# Side-chain requirements of a nanobody against a Pseudonocardia ANTAR domain protein

## The site and the starting interface

A binder at this site has to cover exposed valine, tyrosine and phenylalanine side chains while accommodating the charged residues beside them. The target is an ANTAR domain-containing protein from Pseudonocardia, and the site spans two helical stretches and their connecting loop. The binder is a nanobody (VHH). All structures and effects on binding are computed estimates, untested by experiment.

Target sequence: MNAHERRRLAALRTDRETVLAAAARLRHEAVQAHYAGLARPEMAFGLASVLELLAMRIADQQPDVRAHVVRVAREMTGDGMDRPSVRRTRRR

Starting nanobody: QLQLVESGGGLVQAGGSMRLSCAASGSLSNSLDGWHRQAPGKQRELVAAIYRTTTVYDDSVKGRFTISRDNTKNTVYLQMNSLKVEDTAVYYCARGRVSSGGEVYWGQGTQVTVSS

A model of the two together, with the target as the first chain:
Amino acid sequence: MNAHERRRLAALRTDRETVLAAAARLRHEAVQAHYAGLARPEMAFGLASVLELLAMRIADQQPDVRAHVVRVAREMTGDGMDRPSVRRTRRR
Amino acid sequence: QLQLVESGGGLVQAGGSMRLSCAASGSLSNSLDGWHRQAPGKQRELVAAIYRTTTVYDDSVKGRFTISRDNTKNTVYLQMNSLKVEDTAVYYCARGRVSSGGEVYWGQGTQVTVSS
Repeated sequence: MNAHERRRLAALRTDRETVLAAAARLRHEAVQAHYAGLARPEMAFGLASVLELLAMRIADQQPDVRAHVVRVAREMTGDGMDRPSVRRTRRR
Repeated sequence: QLQLVESGGGLVQAGGSMRLSCAASGSLSNSLDGWHRQAPGKQRELVAAIYRTTTVYDDSVKGRFTISRDNTKNTVYLQMNSLKVEDTAVYYCARGRVSSGGEVYWGQGTQVTVSS
């Protein structure tokens, strides 16, 4: 496997983990909202399952679909997004 | 009236293990069940939850704690391994039906103290 192929496979693993993190965040927030009396968790758990399925097949997605899913996943977790300033949080 | 009985708390040394139990006095179907904890001066925080086969864990306990449910005993468990001093808290069981207008029932809490 050449260096180009190795870099591509690493990027796909990163994308998979990004989408899986979003699914986990969605489930965690759904549970908190349920116990706060604000929402029922079923819809969010269903959407998290869809994200997990997409993550497991991330290499099979068309590139524009994969990019969009990863972008949305990053927004859901707050990680790796555009920063409007040089200010950093404790997590960055 | 549904009541939750928590048991299993106590004193344990860091690195040790403990299992908490939460038994319901009546049958609960289609419930989201979970454990929360509250340390002195802090807000109550979600530790773990279970709905059907799906489990959810706070990042601070992933890989160390395991939630499970025995429907024949109407009991939810929290297995806590590799305990740390920062796990010291009152642990509360919370259980409730996932339904329109469904209520959430809370236990009275059990103290878990992890000594170094």

Numbering is sequential along each chain and follows no antibody scheme. In the starting model, target Tyr35 is surrounded by binder Leu32, His36, Ala94 and Val104, and forms hydrogen bonds with the binder backbone at Gly34 and Ala94. CDR2 covers target Arg27, His28, Val31 and Phe45, while CDR3 reaches target Pro41 and Glu42. Each mutant is made from, and compared with, the parent, meaning the best design up to that point.

## CDR2 and its neighbors on the target helices

Once Tyr51 to Ile and Val56 to Ile are in the sequence, affinity is predicted to be lower. In the parent, binder Tyr51 rests against target Phe45, and binder Val56 against target Arg27, His28 and Val31. The mutant cannot be placed reliably, so its contacts are unknown. Both replacements are nonpolar, which suggests that shape matters as well as hydrophobicity.

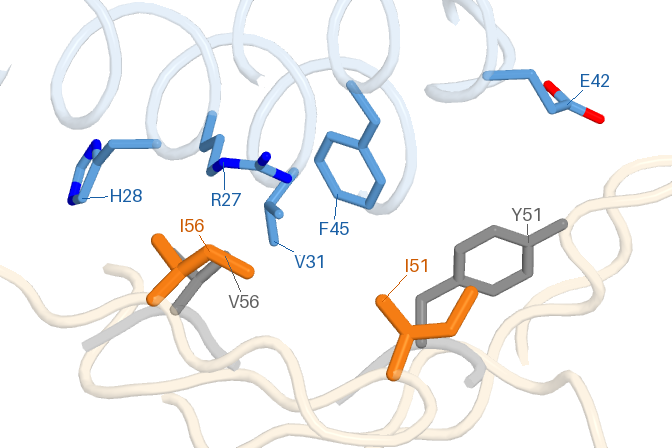
Tyr51 to Ile and Val56 to Ile, with old side chains in gray, new ones in orange, and target Arg27, His28, Val31, Glu42 and Phe45 in blue. Throughout, dashed lines are the polar contacts of just the one model drawn; only those that persist from model to model count as bonds in the text.

In the mutant with Thr54 to Asp and Val56 to Gln, modeled recognition of the target is poorer than in the parent. Binder Thr54 originally meets target Arg27 and Phe45. Aspartate could in principle pair with the arginine, but no dependable complex emerges. Added polarity may suit this partly nonpolar patch badly.

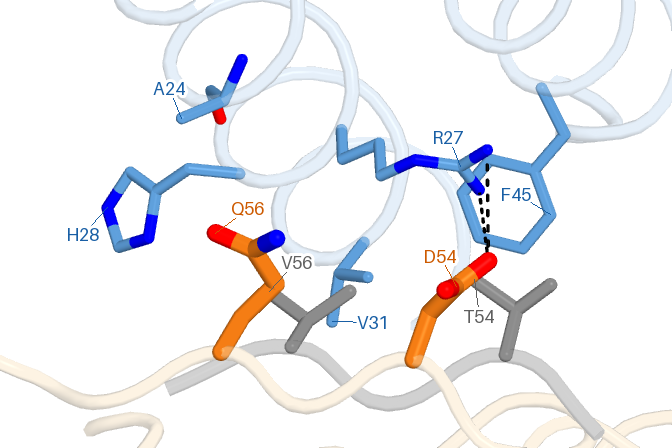
Thr54 to Asp and Val56 to Gln beside target Ala24, Arg27, His28, Val31 and Phe45.

Should Thr54 to Ser and Val98 to Leu be adopted, the target is expected to be held more weakly. Serine removes a methyl group from a residue touching target Phe45, while leucine lengthens the CDR3 side chain lying against target Pro41 and Glu42. Either could disturb the fit, and the uncertain placement does not distinguish them.

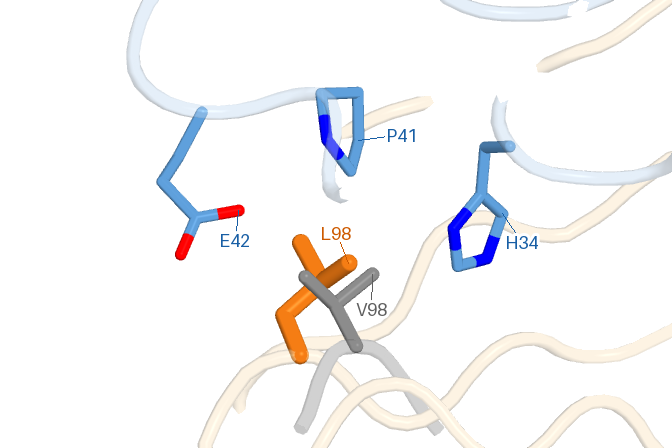
Val98 to Leu with target His34, Pro41 and Glu42.

Introduced together, Gly34 to Glu, Tyr57 to Arg and Asp58 to Leu give a predicted affinity that is severely compromised. In the parent, the Gly34 backbone in CDR1 bonds to target Tyr35, while binder Asp58 bonds to target His28, which binder Tyr57 only grazes. The new contacts are unresolved. Glutamate may crowd the target tyrosine, and a leucine side chain cannot replace the aspartate's hydrogen bond.

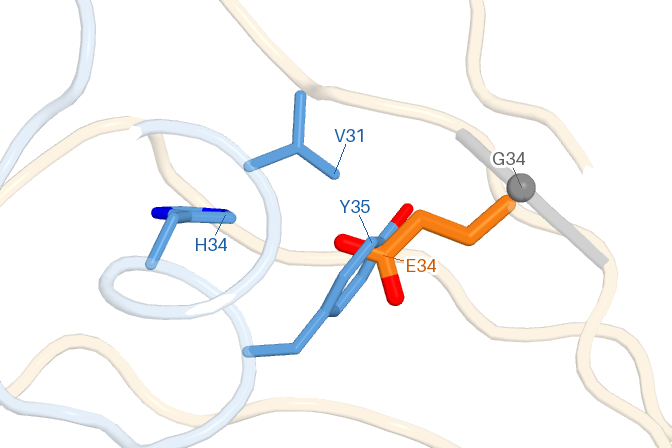
Gly34 to Glu, overlaid on the parent's pose, with target Val31, His34 and Tyr35.

After Val56 to Phe and Ser99 to Gly, the computed affinity is lower. Binder Ser99 has only marginal contact with target Arg40, whereas binder Val56 sits directly on the helix. No reliable binding mode is found. A phenyl ring may be too large at position 56, or glycine may loosen CDR3.

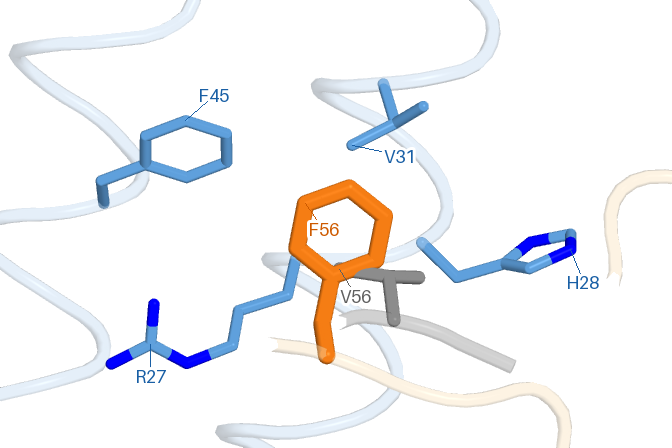
Val56 to Phe with target Arg27, His28, Val31 and Phe45.

Once Tyr57 to Asn, Asp58 to Glu and Val104 to Thr are present, affinity is expected to fall. Glutamate lengthens the side chain that bonds to target His28, and threonine puts a hydroxyl into a nonpolar contact with target Tyr35. Either may be costly, but the modeled complex is too uncertain to tell.

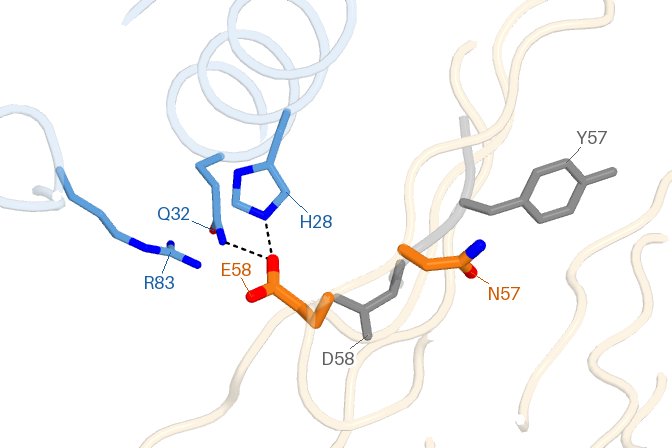
Tyr57 to Asn and Asp58 to Glu with target His28, Gln32 and Arg83.

In the mutant with Thr54 to Tyr and Val56 to Tyr, predicted recognition is far poorer than in the parent. Aromatic rings replace two compact side chains that both touch target Arg27, and the binder's position becomes indeterminate. Taken with the phenylalanine mutant, this suggests limited room at position 56, although neither substitution is tested alone.

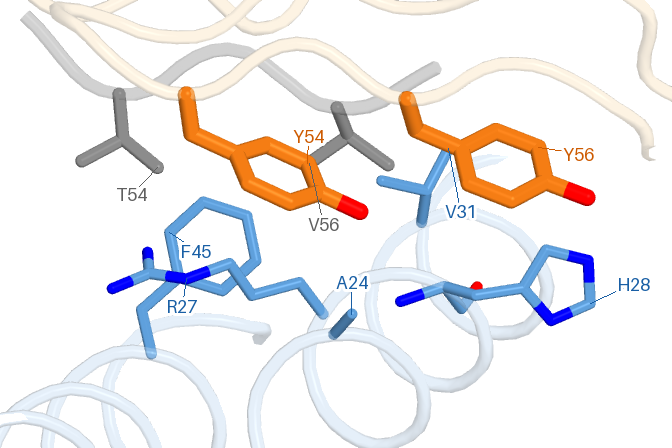
Thr54 to Tyr and Val56 to Tyr near target Ala24, Arg27, His28, Val31 and Phe45.

Should Thr54 to Ser, Val56 to Ile and Val98 to Leu be combined, the predicted hold on the target is weaker. These conservative changes affect residues facing both target helices, and again yield no trustworthy complex. Isoleucine does not rescue the earlier serine and leucine pair, and the starting design remains the parent.

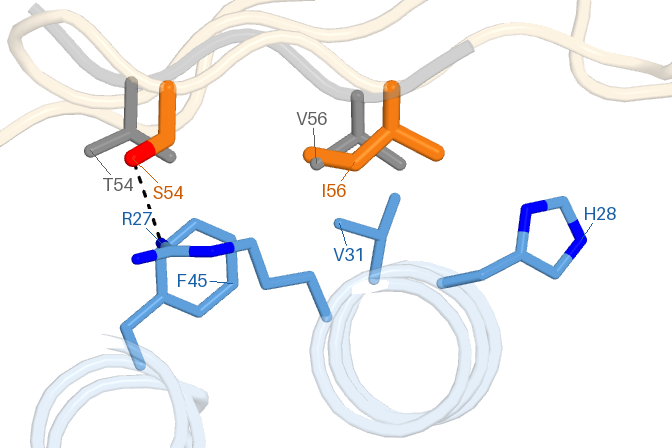
Thr54 to Ser and Val56 to Ile with target Arg27, His28, Val31 and Phe45.

## The target loop and the helix bearing Phe45

Introduced into CDR3, Arg97 to Pro and Val98 to Ser give an improved predicted affinity. Where the arginine only brushed target His34, proline lies against it and makes a backbone hydrogen bond to target Arg40. Serine gives up the valine's contacts with target Pro41 and Glu42, but binder Tyr51 now touches and bonds to that glutamate. Binder Leu46 loses contact with target Gln32. Proline's restricted backbone may hold CDR3 in a suitable shape, although serine could also contribute. Both substitutions are carried forward.

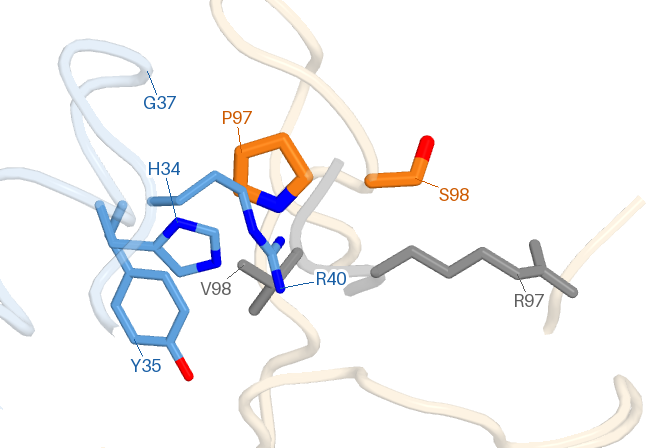
Arg97 to Pro and Val98 to Ser, with the earlier binder overlaid on the mutant's pose, beside target His34, Tyr35, Gly37 and Arg40.

After Tyr51 to His, Asp58 to Thr and Ser98 to Gly, the modeled affinity is lower. Histidine still meets target Glu42 and Phe45 but lacks the tyrosine's hydrogen bond to the glutamate. Threonine loses the bond to target His28, and glycine, like serine, makes only glancing contact. The missing polar interactions or a more flexible CDR3 could explain the decline.

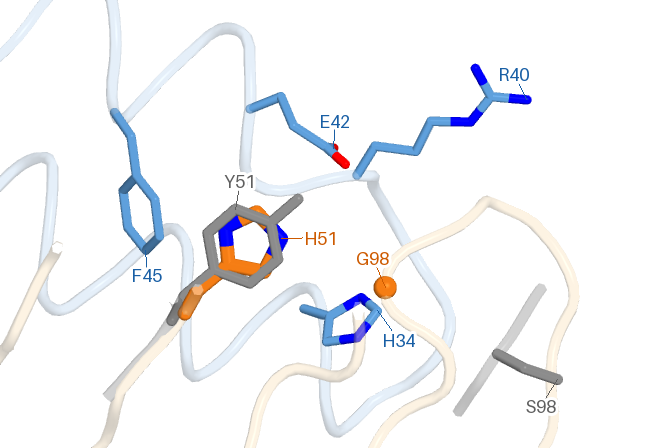
Tyr51 to His and Ser98 to Gly with target His34, Arg40, Glu42 and Phe45.

Once Thr54 to Tyr and Ser100 to Arg are in the sequence, affinity is predicted to be higher. Binder Tyr54 keeps the contacts with target Arg27 and Phe45 and reaches far enough to hydrogen-bond to target Ser49. Binder Arg100 lies against target Leu38, where serine had no stable contact. Binder Tyr51 gains target Pro41 but loses its bond to target Glu42, and the contacts of binder Leu32 with target Phe45 and binder Leu46 with target His28 lapse.

The wider reach appears to outweigh these losses, and both substitutions enter the parent. Because tyrosine fits at position 54 here, Tyr56 is the likelier liability in the earlier double-tyrosine mutant, although the backgrounds differ.

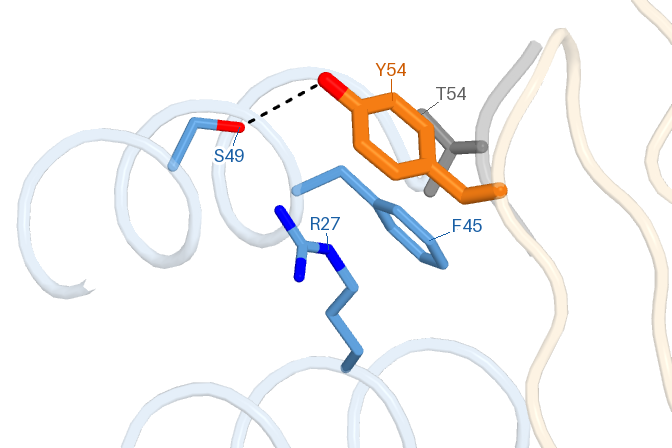
Thr54 to Tyr with target Arg27, Phe45 and Ser49.

## The center of the site around target Val31 and Tyr35

In the mutant with Leu32 to Met, Arg52 to Gly and Val104 to Thr, computed recognition is much poorer than in the parent. Methionine adds contact with target Phe45, threonine bonds to the backbone of target Tyr35, and binder Tyr51 and Pro97 also gain hydrogen bonds. However, binder Ala94 loses its bond to target Tyr35, and binder Tyr54 loses target Arg27 and Ser49. Position 52 has no stable target contact before or after, so any effect of glycine is probably indirect, perhaps through the shape of CDR2. New hydrogen bonds do not necessarily make up for disturbed ones.

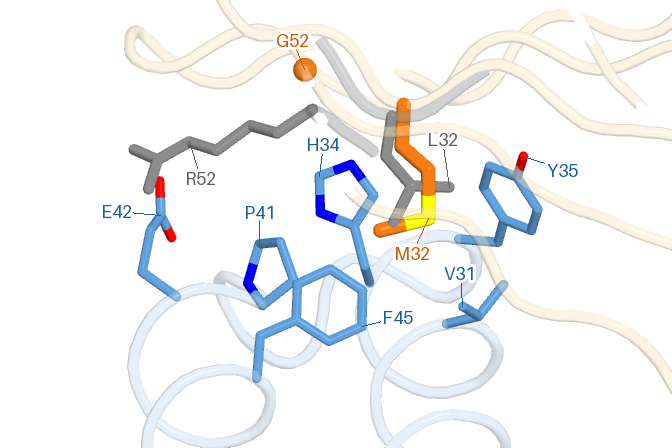
Leu32 to Met and Arg52 to Gly with target Val31, His34, Tyr35, Pro41, Glu42 and Phe45.

Should Leu32 to Met, Asp33 to Thr and Ser98 to Glu be adopted, the target is expected to be held more tightly. The flexible methionine retains leucine's contacts with target Val31, His34, Tyr35 and Pro41 and extends to target Phe45. Binder position 33 stays peripheral to target Tyr35. Binder Glu98 keeps the backbone bond that Ser98 makes to target Arg40 in this parent, and its charge may complement that arginine, although no salt bridge is seen. All three substitutions are carried forward, with their individual contributions unresolved.

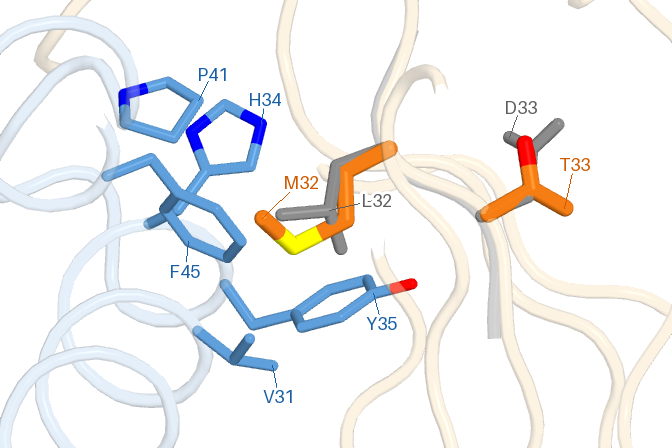
Leu32 to Met and Asp33 to Thr with target Val31, His34, Tyr35, Pro41 and Phe45.

Introduced into this parent, Val56 to Gly and Pro97 to Leu sharply reduce the predicted affinity. Glycine deletes a side chain that touches target Arg27, His28, Val31 and Phe45, while leucine removes the ring lying against target His34. The mutant has no well-defined placement, plausibly because packing and loop rigidity are lost together.

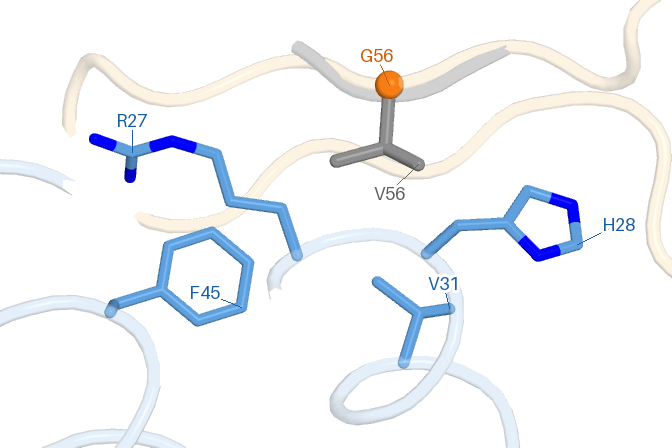
Val56 to Gly, overlaid on the parent's pose, with target Arg27, His28, Val31 and Phe45.

After Ala94 to Gln and Gly96 to Ile, the computed affinity is far lower. In the parent, binder Ala94 both touches and bonds to target Tyr35, and binder Gly96 skirts target His34 and Tyr35. Larger side chains probably intrude on the space for the tyrosine, although no reliable complex is available to confirm this.

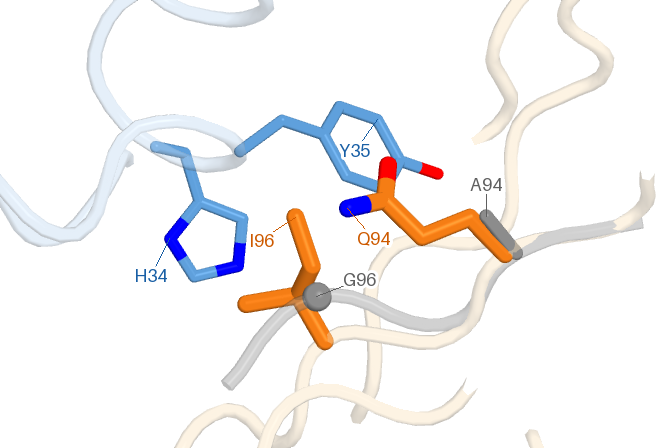
Ala94 to Gln and Gly96 to Ile, overlaid on the parent's pose, with target His34 and Tyr35.

Once Met32 to Leu and Tyr51 to Phe are in place, predicted affinity is about unchanged. Leucine here reaches the same target residues as methionine, including Phe45. Phenylalanine keeps the contacts with target Pro41 and Phe45 and adds target Glu42. Unless the effects cancel, neither the methionine nor the tyrosine hydroxyl is essential in this background. The parent is retained.

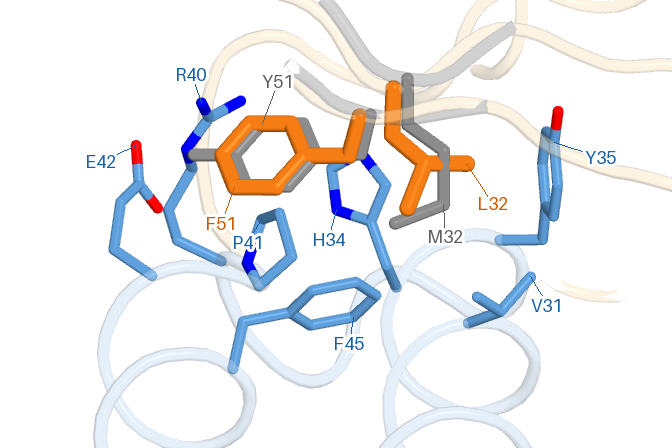
Met32 to Leu and Tyr51 to Phe with target Val31, His34, Tyr35, Arg40, Pro41, Glu42 and Phe45.

In the mutant with Thr33 to Tyr and Ala49 to Phe, modeled recognition is far poorer than in the parent. Position 33 remains marginal. Binder Ala49 touches only target Val31, whereas phenylalanine also reaches target Tyr35 and Phe45, and binder Met32 loses those same residues. The ring therefore appears to displace existing packing. Binder Tyr51 gains target Glu42 and binder Asp58 regains its bond to target His28, evidently without compensating.

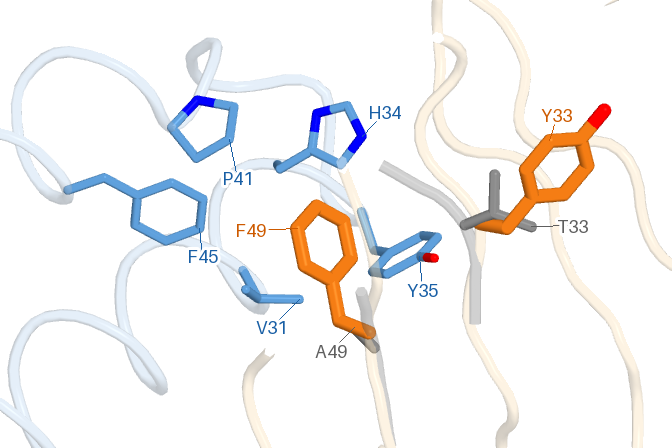
Thr33 to Tyr and Ala49 to Phe with target Val31, His34, Tyr35, Pro41 and Phe45.

## The complete interface

The best design carries Leu32 to Met, Asp33 to Thr, Thr54 to Tyr, Arg97 to Pro, Val98 to Glu (by way of Ser) and Ser100 to Arg. It is predicted to bind far better than the starting nanobody, and its interface is modeled with moderate confidence.

Final nanobody: QLQLVESGGGLVQAGGSMRLSCAASGSLSNSMTGWHRQAPGKQRELVAAIYRTYTVYDDSVKGRFTISRDNTKNTVYLQMNSLKVEDTAVYYCARGPESRGGEVYWGQGTQVTVSS

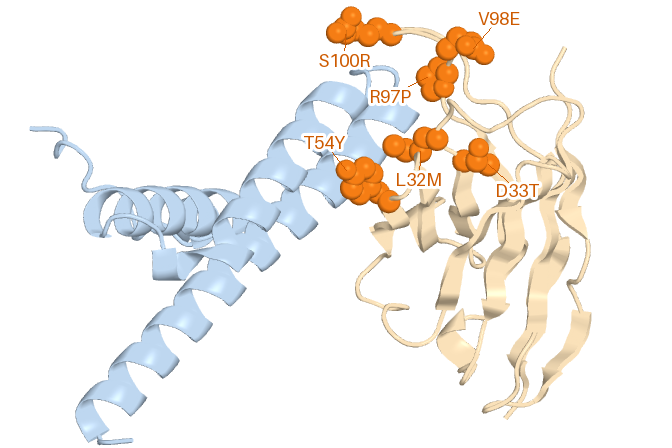
The whole final complex, with the target in pale blue, the binder in pale orange, and side chains that differ from the start as orange spheres.

The predictions favor a close enclosure of target Tyr35, built from small binder residues at Gly34, Ala94 and Gly96, with His36 and Val104 alongside. Nearby, they favor methionine or leucine at binder position 32, an alanine at 49 that leaves it room, and tyrosine or phenylalanine at 51 against target Phe45. Binder Leu46 and Val56 cover target His28 and Val31. Every mutant that replaces this valine fares worse, though each also carries other changes.

At the edges, the favored binder has Tyr54 reaching target Ser49 and a CDR3 that follows the target loop. Binder Pro97 and Glu98 bond through their backbones to target Arg40, the long binder Arg100 lies along target Leu38 and Ala39, and binder Gly101 pairs with the backbone of target Gly37.

The predictions disfavor combinations that add bulk at binder positions 34, 49, 94 or 96, put threonine at 104, or introduce glycine into CDR2 or CDR3. Overall, they favor preserving the compact center while extending contacts around its rim.